# A nanobody against a putative pre-16S rRNA nuclease

This site posed a problem of mixed chemistry. Aromatic and aliphatic side chains lay among glutamates on a largely helical surface beside a short loop, so a binder had to cover nonpolar groups without stranding the charges next to them. The target was a putative pre-16S rRNA nuclease from Mycoplasmatota, possibly one domain of it. All structures and outcomes here were computed, and none was confirmed by experiment.

Target sequence: MRKIALDIGTISCGIAISDPYNMFASSLETIYAKPMNFEILKKNLLHILKCFQVDTIIVGYPKKMNGNKSETTFLIEEYYYLLKNNFSQKIVLVDERQSTKQAREIMRQGNLTRKKQKNFKDSLAAQIILERYLQGGDEIELNQ

Starting nanobody: EVQLVESGGGLVQAGGSLRLSCVASGIDISNAIMAWYRQPPGNERDWVATIGRVSINYADSVKGRFTVSRDNAKNTLYLQMNSLEPEDTATYYCWDFRYGIWGQGTLVTVSS

This is the structural model for those sequences.
Amino acid sequence: MRKIALDIGTISCGIAISDPYNMFASSLETIYAKPMNFEILKKNLLHILKCFQVDTIIVGYPKKMNGNKSETTFLIEEYYYLLKNNFSQKIVLVDERQSTKQAREIMRQGNLTRKKQKNFKDSLAAQIILERYLQGGDEIELNQ
Amino acid sequence: EVQLVESGGGLVQAGGSLRLSCVASGIDISNAIMAWYRQPPGNERDWVATIGRVSINYADSVKGRFTVSRDNAKNTLYLQMNSLEPEDTATYYCWDFRYGIWGQGTLVTVSS
């Protein structure tokens, strides 16, 4: 069964998907909303789950270098709990700090328009998150 | 059906205070993630504050002056606004994270 990764932001969510054998990750799409909310995410995930057999949903978790939580960090924790309560798939948190840096570096070398760069960045970040997970990247556990 | 209804807006002089209310129906706000946004005249909607399960976060421009709270018995979210400035003039909206529902807004005008 495939796995998907989410790079959830305040106005967008990048989505990546694995092949059926979980060897490779590829960008799937980016969702937009102002602001992003759970019902929009859920609706789009349900559509993807009709098209693909998925057993795991990986969510990027933006740990801050100084340990302080941002608005995005608190929202990711709420997405995590809502996803666990609404989907049968395994829901996993993964550190996204390095994945965002890698996506930015790859795009610095490209010739994309600013709009295409933003869209590509979000889906590329989700792809990198998924690649790291497939290679055995560590899951994050939230302190209950 | 989920509905949010804001109230408590009005005209106030600079340095004054107002408390805005957002009455929710169709959802239980006790542990809901809710937010306040504002739209200054002729501008886009700006984030003001978010109240989550464990914490409250504020935009830098209102930190220390605005306070979000909720009354679970009344299913109501509040925004206490102190030390108001003319740049706080806007239509204020409450918003629900789960369903993405907006209220109709309540106008706050701060005169100098």

Numbering runs sequentially along each chain, with no antibody scheme. Each variant was made from the running best and compared with it.

## R to L at position 53

In the starting design, R53 of the binder's CDR2 lay against the target's Y81 and formed a salt bridge with its E78. Mutation to leucine was predicted to be harmful, and the variant had no reliable binding pose. Leucine lacks both the reach and the charge of arginine, and either loss could have mattered.

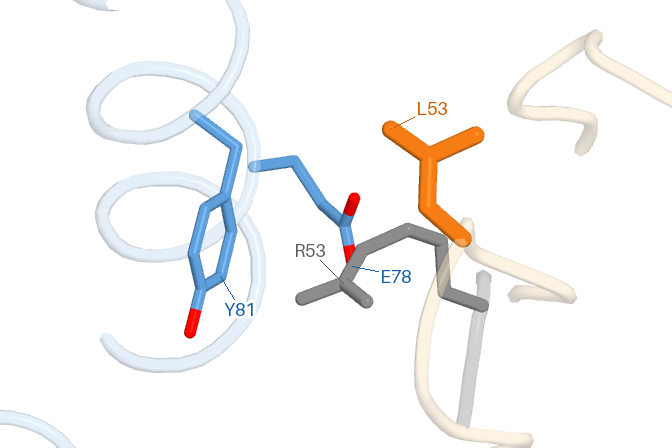
R to L at position 53 beside target E78 and Y81, with the old side chain in gray, the new one in orange and target residues in blue. These views use one predicted model apiece and draw its polar contacts as dashes; only those that persist from model to model count as bonds in the text.

## G to K at position 100

The binder's G100, in CDR3, only grazed the target's N37. Predicted affinity decreased with lysine there, and the complex became uncertain. So faint a contact explains little, though the loop may have needed glycine's small size or backbone freedom.

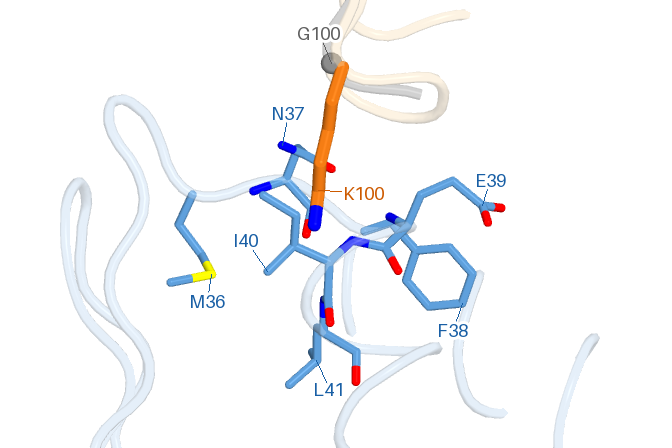
G to K at position 100, overlaid on the earlier pose, with target residues M36 through L41.

## F to N at position 97

F97 in CDR3 rested on the target's L75, Y79 and L82, while its backbone hydrogen-bonded to that of target F38. Asparagine was predicted to be harmful. No dependable pose emerged, probably because a short polar amide is a poor partner for this hydrophobic patch.

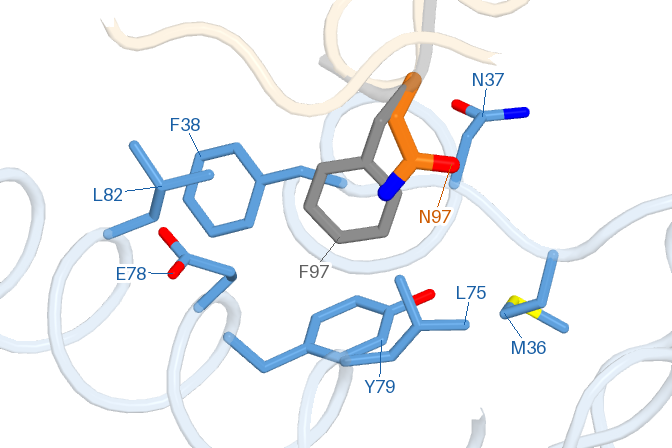
F to N at position 97, overlaid on the earlier pose, near target F38, L75, Y79 and L82.

## W to N at position 95

The binder's W95, also in CDR3, covered P35 and N37 in the target's loop. This mutation lowered predicted affinity and left the binding mode unresolved. Tryptophan offers proline a broad, flat face, which asparagine presumably could not replace.

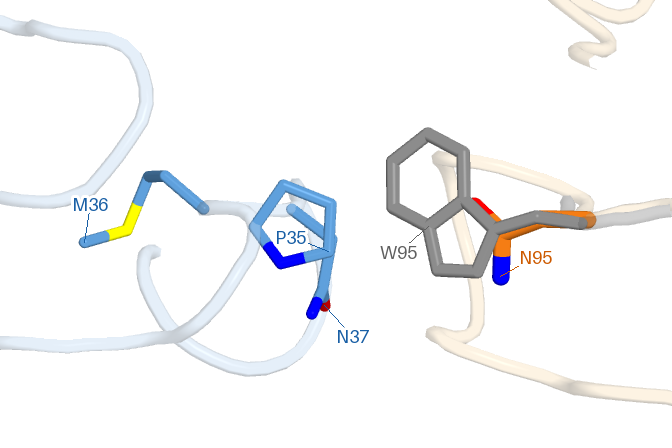
W to N at position 95, overlaid on the earlier pose, with target P35, M36 and N37.

## I to K at position 33

In CDR1, the binder's I33 leaned on the target's E78. Lysine was predicted to be harmful, and the nanobody could not be placed with confidence. An opposite charge was apparently not enough, perhaps because a long, flexible chain fitted this spot poorly.

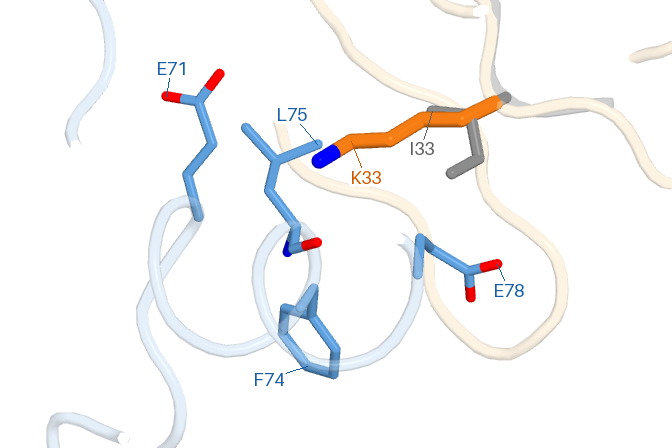
I to K at position 33, overlaid on the earlier pose, near target E71, F74, L75 and E78.

## I to T at position 33

The same isoleucine, with its purely nonpolar contact to target E78, was next changed to threonine. Predicted affinity increased, and T33 entered the running best. The new residue still lay against E78 and also hydrogen-bonded to it. Threonine likely worked by keeping isoleucine's branched shape while offering the carboxylate a hydroxyl.

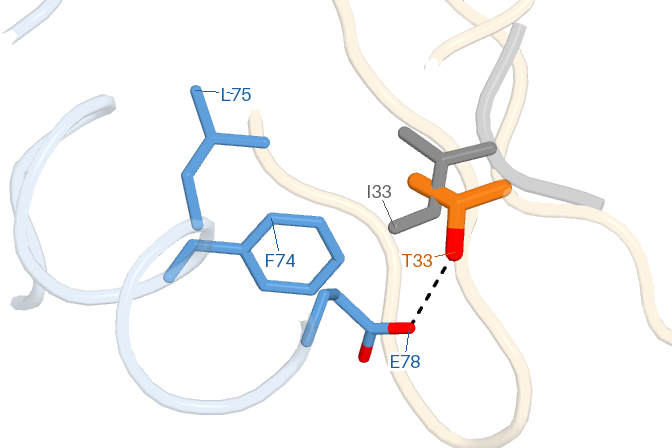
I to T at position 33, with target F74, L75 and E78.

## T to S at position 33

The binder's T33 both touched and hydrogen-bonded to target E78. With serine in its place, predicted affinity fell sharply and no credible pose remained. Serine keeps the hydroxyl but lacks the methyl group, suggesting that threonine's packing or restricted rotation mattered too.

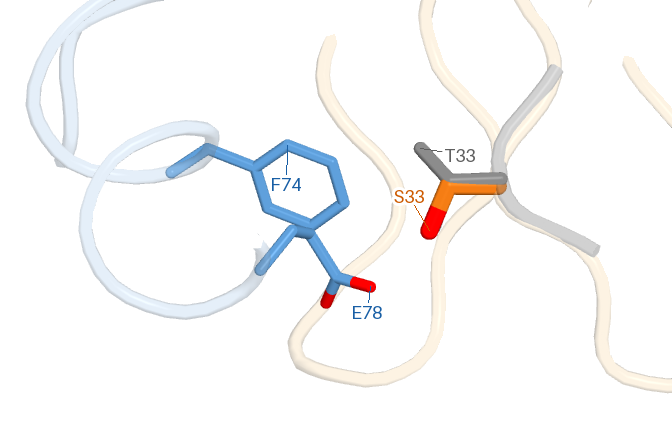
T to S at position 33, overlaid on the earlier pose, with target F74 and E78.

## R to I at position 53

In the running best, binder R53 lay on target Y81 without its earlier salt bridge. Isoleucine was predicted to be very harmful, leaving the pose in doubt. The loss of a salt bridge could therefore hardly be the whole explanation. Both branched aliphatic replacements may have lacked the length and flat, charged tip that suit arginine to a tyrosine ring near an acid.

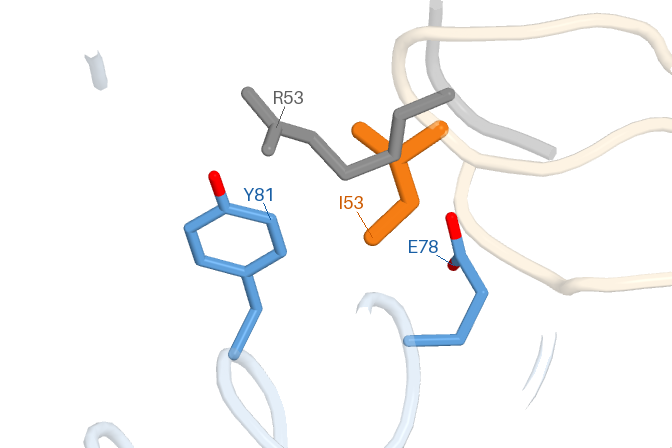
R to I at position 53, with target E78 and Y81.

## S to P at position 55

S55 in CDR2 sat against the target's F74. Proline brought a large decrease in predicted affinity, and no trustworthy complex was found. Its ring restricts the backbone and removes an amide hydrogen, which may have distorted the loop facing F74.

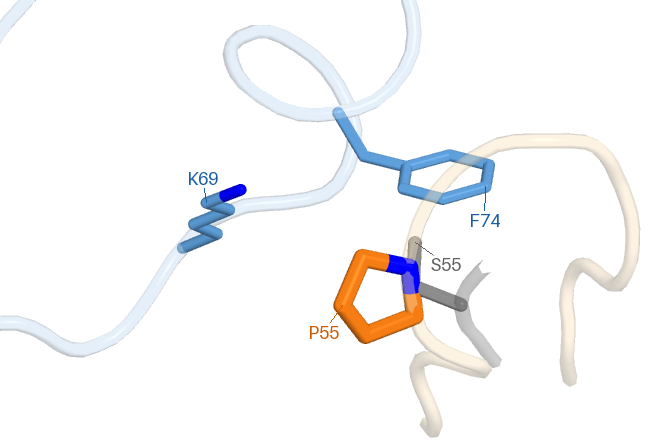
S to P at position 55, overlaid on the earlier pose, with target K69 and F74.

## F to Y at position 97

Binder F97 now touched target E78 as well as L75, Y79 and L82, and retained its backbone bond to F38. Adding a hydroxyl to make tyrosine was predicted to be strongly harmful. The binding mode became unclear, suggesting that the patch tolerated neither extra length nor a polar tip.

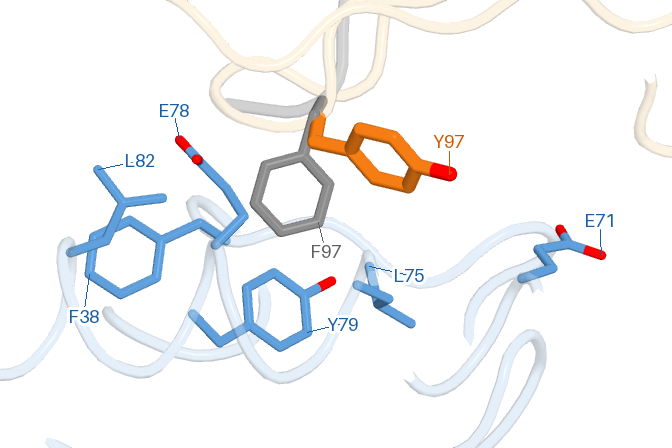
F to Y at position 97, near target F38, L75, E78, Y79 and L82.

## R to T at position 98

R98 in CDR3 made a backbone-to-backbone hydrogen bond and a salt bridge with target E39, but also lay near the like-charged target K42. Threonine was predicted to be harmless, with no real gain, so the running best kept arginine. The backbone bond survived, both charge interactions disappeared, and binder F97 gained contact with target N37. The lost attraction and lost repulsion may have roughly cancelled.

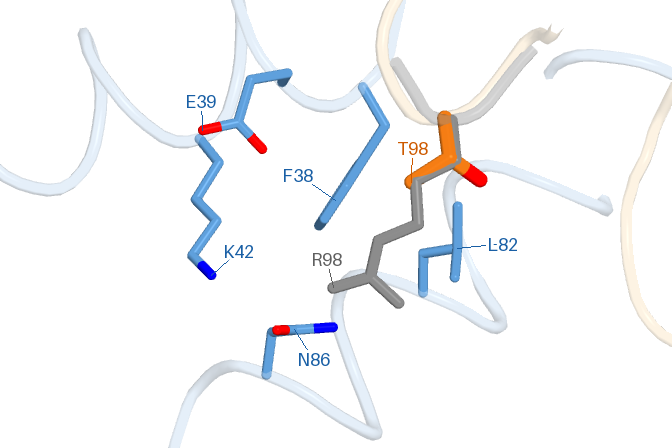
R to T at position 98, near target F38, E39 and K42.

## T to Y at position 33

This mutation exchanged the small T33, hydrogen-bonded to target E78, for a large aromatic residue. It was predicted to be helpful, and Y33 was carried forward. Tyrosine gave up the hydrogen bond but spanned target L75 and E78, and this broader coverage plausibly outweighed the loss.

Other contacts shifted and may have contributed. Binder V54 met target F74, binder N57 reached target E71, and binder F97 touched target N37. Meanwhile, the binder's W47 and Y99 lost contact with target E71 and E39, respectively.

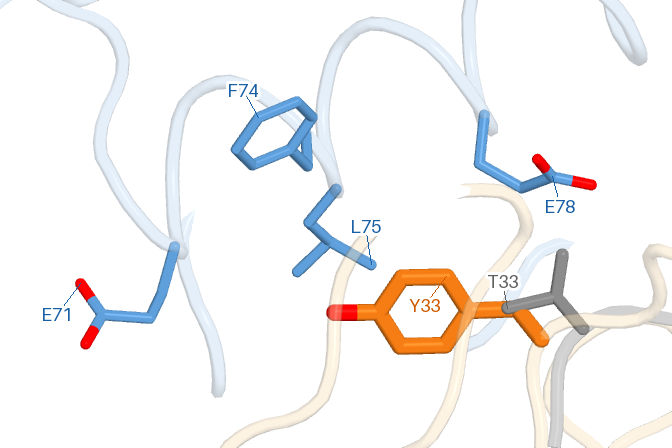
T to Y at position 33, with target E71, F74, L75 and E78.

## Y to H at position 33

The binder's Y33 lay across target L75 and E78. Predicted affinity dropped steeply when histidine replaced it. H33 only brushed L75 and lost the E78 contact, so its smaller, more polar ring probably could not fill the same space.

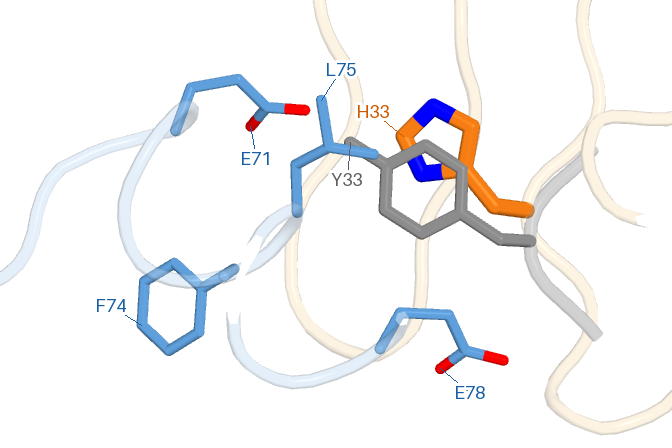
Y to H at position 33, with target E71, F74, L75 and E78.

## N to S at position 57

N57 in CDR2 rested against the target's E71. Shortening it to serine increased predicted affinity, and S57 joined the running best. Serine made only marginal contact with E71, so no new interaction accounted for the gain. It may have eased crowding beside the glutamate.

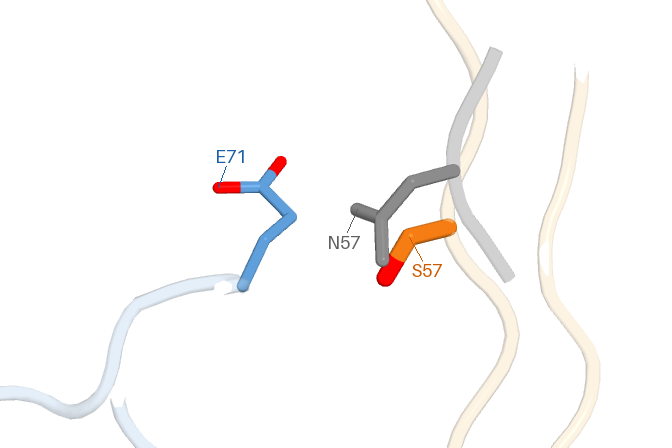
N to S at position 57, beside target E71.

## F to Q at position 97

By this point binder F97 touched target N37, F38, L75, E78, Y79 and L82, with its backbone bond to F38 intact. Glutamine was predicted to be very harmful. Q97 kept that bond and the contacts with L75 and Y79, but the pose moved and binder W95 lost target N37. As with asparagine, placing an amide on hydrophobic surface was the likely cost.

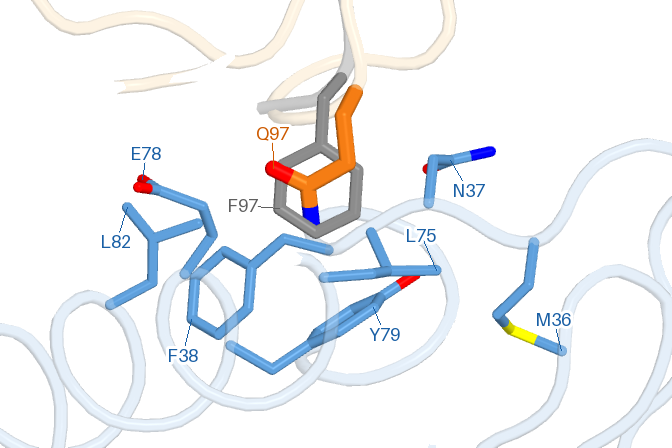
F to Q at position 97, near target N37, F38, L75, E78, Y79 and L82.

## Y to Q at position 33

Glutamine next replaced the binder's Y33, whose ring covered target L75 and E78. The decrease in predicted affinity was large, and the variant had no convincing pose. Although glutamine can donate hydrogen bonds, it probably lacked the firm packing surface that threonine and tyrosine supplied in different ways.

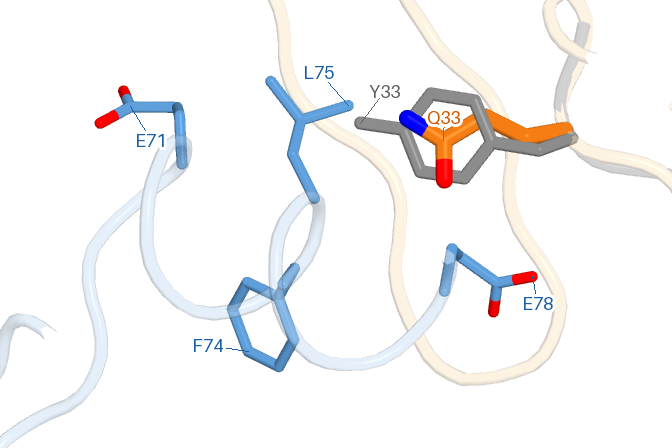
Y to Q at position 33, with target E71, F74, L75 and E78.

## F to L at position 97

Binder F97, whose contacts ran from target N37 and F38 across L75, E78, Y79 and L82, was changed to leucine. This was predicted to be helpful, and the variant became the running best. L97 held the backbone bond to F38 and nestled against L75, E78 and Y79. It no longer reached N37 or L82, and binder W95 also lost N37. Since the contacts narrowed, the gain may have come from the better fit of a smaller, still wholly nonpolar side chain.

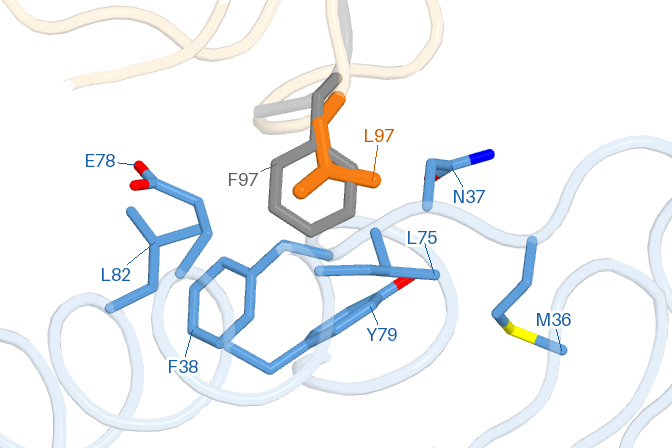
F to L at position 97, near target F38, L75, E78, Y79 and L82.

## N to D at position 31

N31 in CDR1 made only glancing contact with the target's E78. Aspartate was predicted to be strongly harmful. The contact remained just as faint, so packing did not explain the result. Repulsion between the new negative charge and E78, which can act at a distance, was a plausible cause.

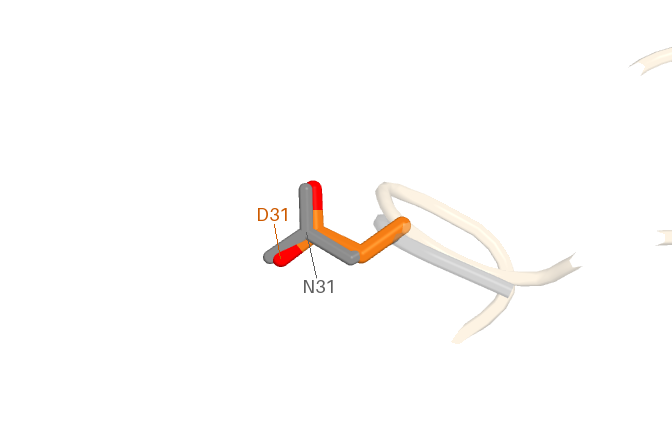
N to D at position 31, with no target residue close enough to be drawn.

## The final design

The best design overall carried I to Y at position 33, N to S at position 57 and F to L at position 97. Its predicted affinity was far higher than that of the start, and its interface was modelled with confidence.

Final nanobody: EVQLVESGGGLVQAGGSLRLSCVASGIDISNAYMAWYRQPPGNERDWVATIGRVSISYADSVKGRFTVSRDNAKNTLYLQMNSLEPEDTATYYCWDLRYGIWGQGTLVTVSS

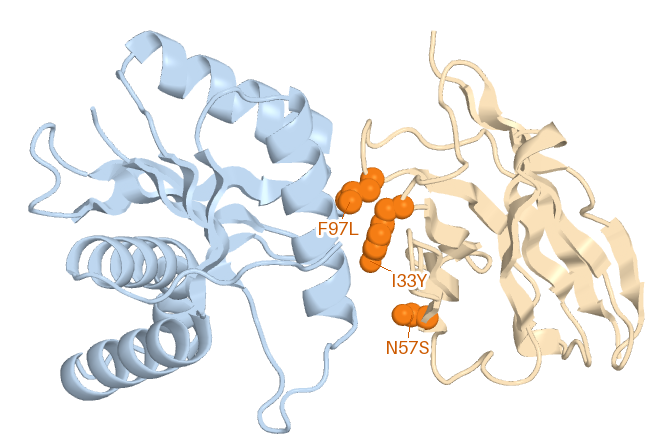
The final complex, with the target in pale blue, the binder in pale orange and the side chains that differ from the start as orange spheres.

## What the predictions favored

At binder position 97, the predictions favored a nonpolar side chain against target L75 and Y79, with leucine ahead of phenylalanine and both amides and tyrosine disfavored. The backbones of binder residues 97 and 98 paired with target F38 and E39. That pairing did not require arginine at 98, since threonine served about equally well.

Binder position 33 did best with tyrosine across target L75 and E78. Threonine also improved on isoleucine, whereas serine, histidine, glutamine and lysine were unfavorable. Position 53 favored arginine over leucine or isoleucine, and in the final model it lay on target Y81 and again formed a salt bridge with E78.

Around this core, the binder's W95 and framework W102 covered target P35, its V54 and S55 met target F74, and a small serine was preferred to asparagine at 57, beside target E71. The predictions argued against asparagine at binder position 95, proline at 55, lysine in place of glycine at 100, and a negative charge at 31, on the side facing the target's E78.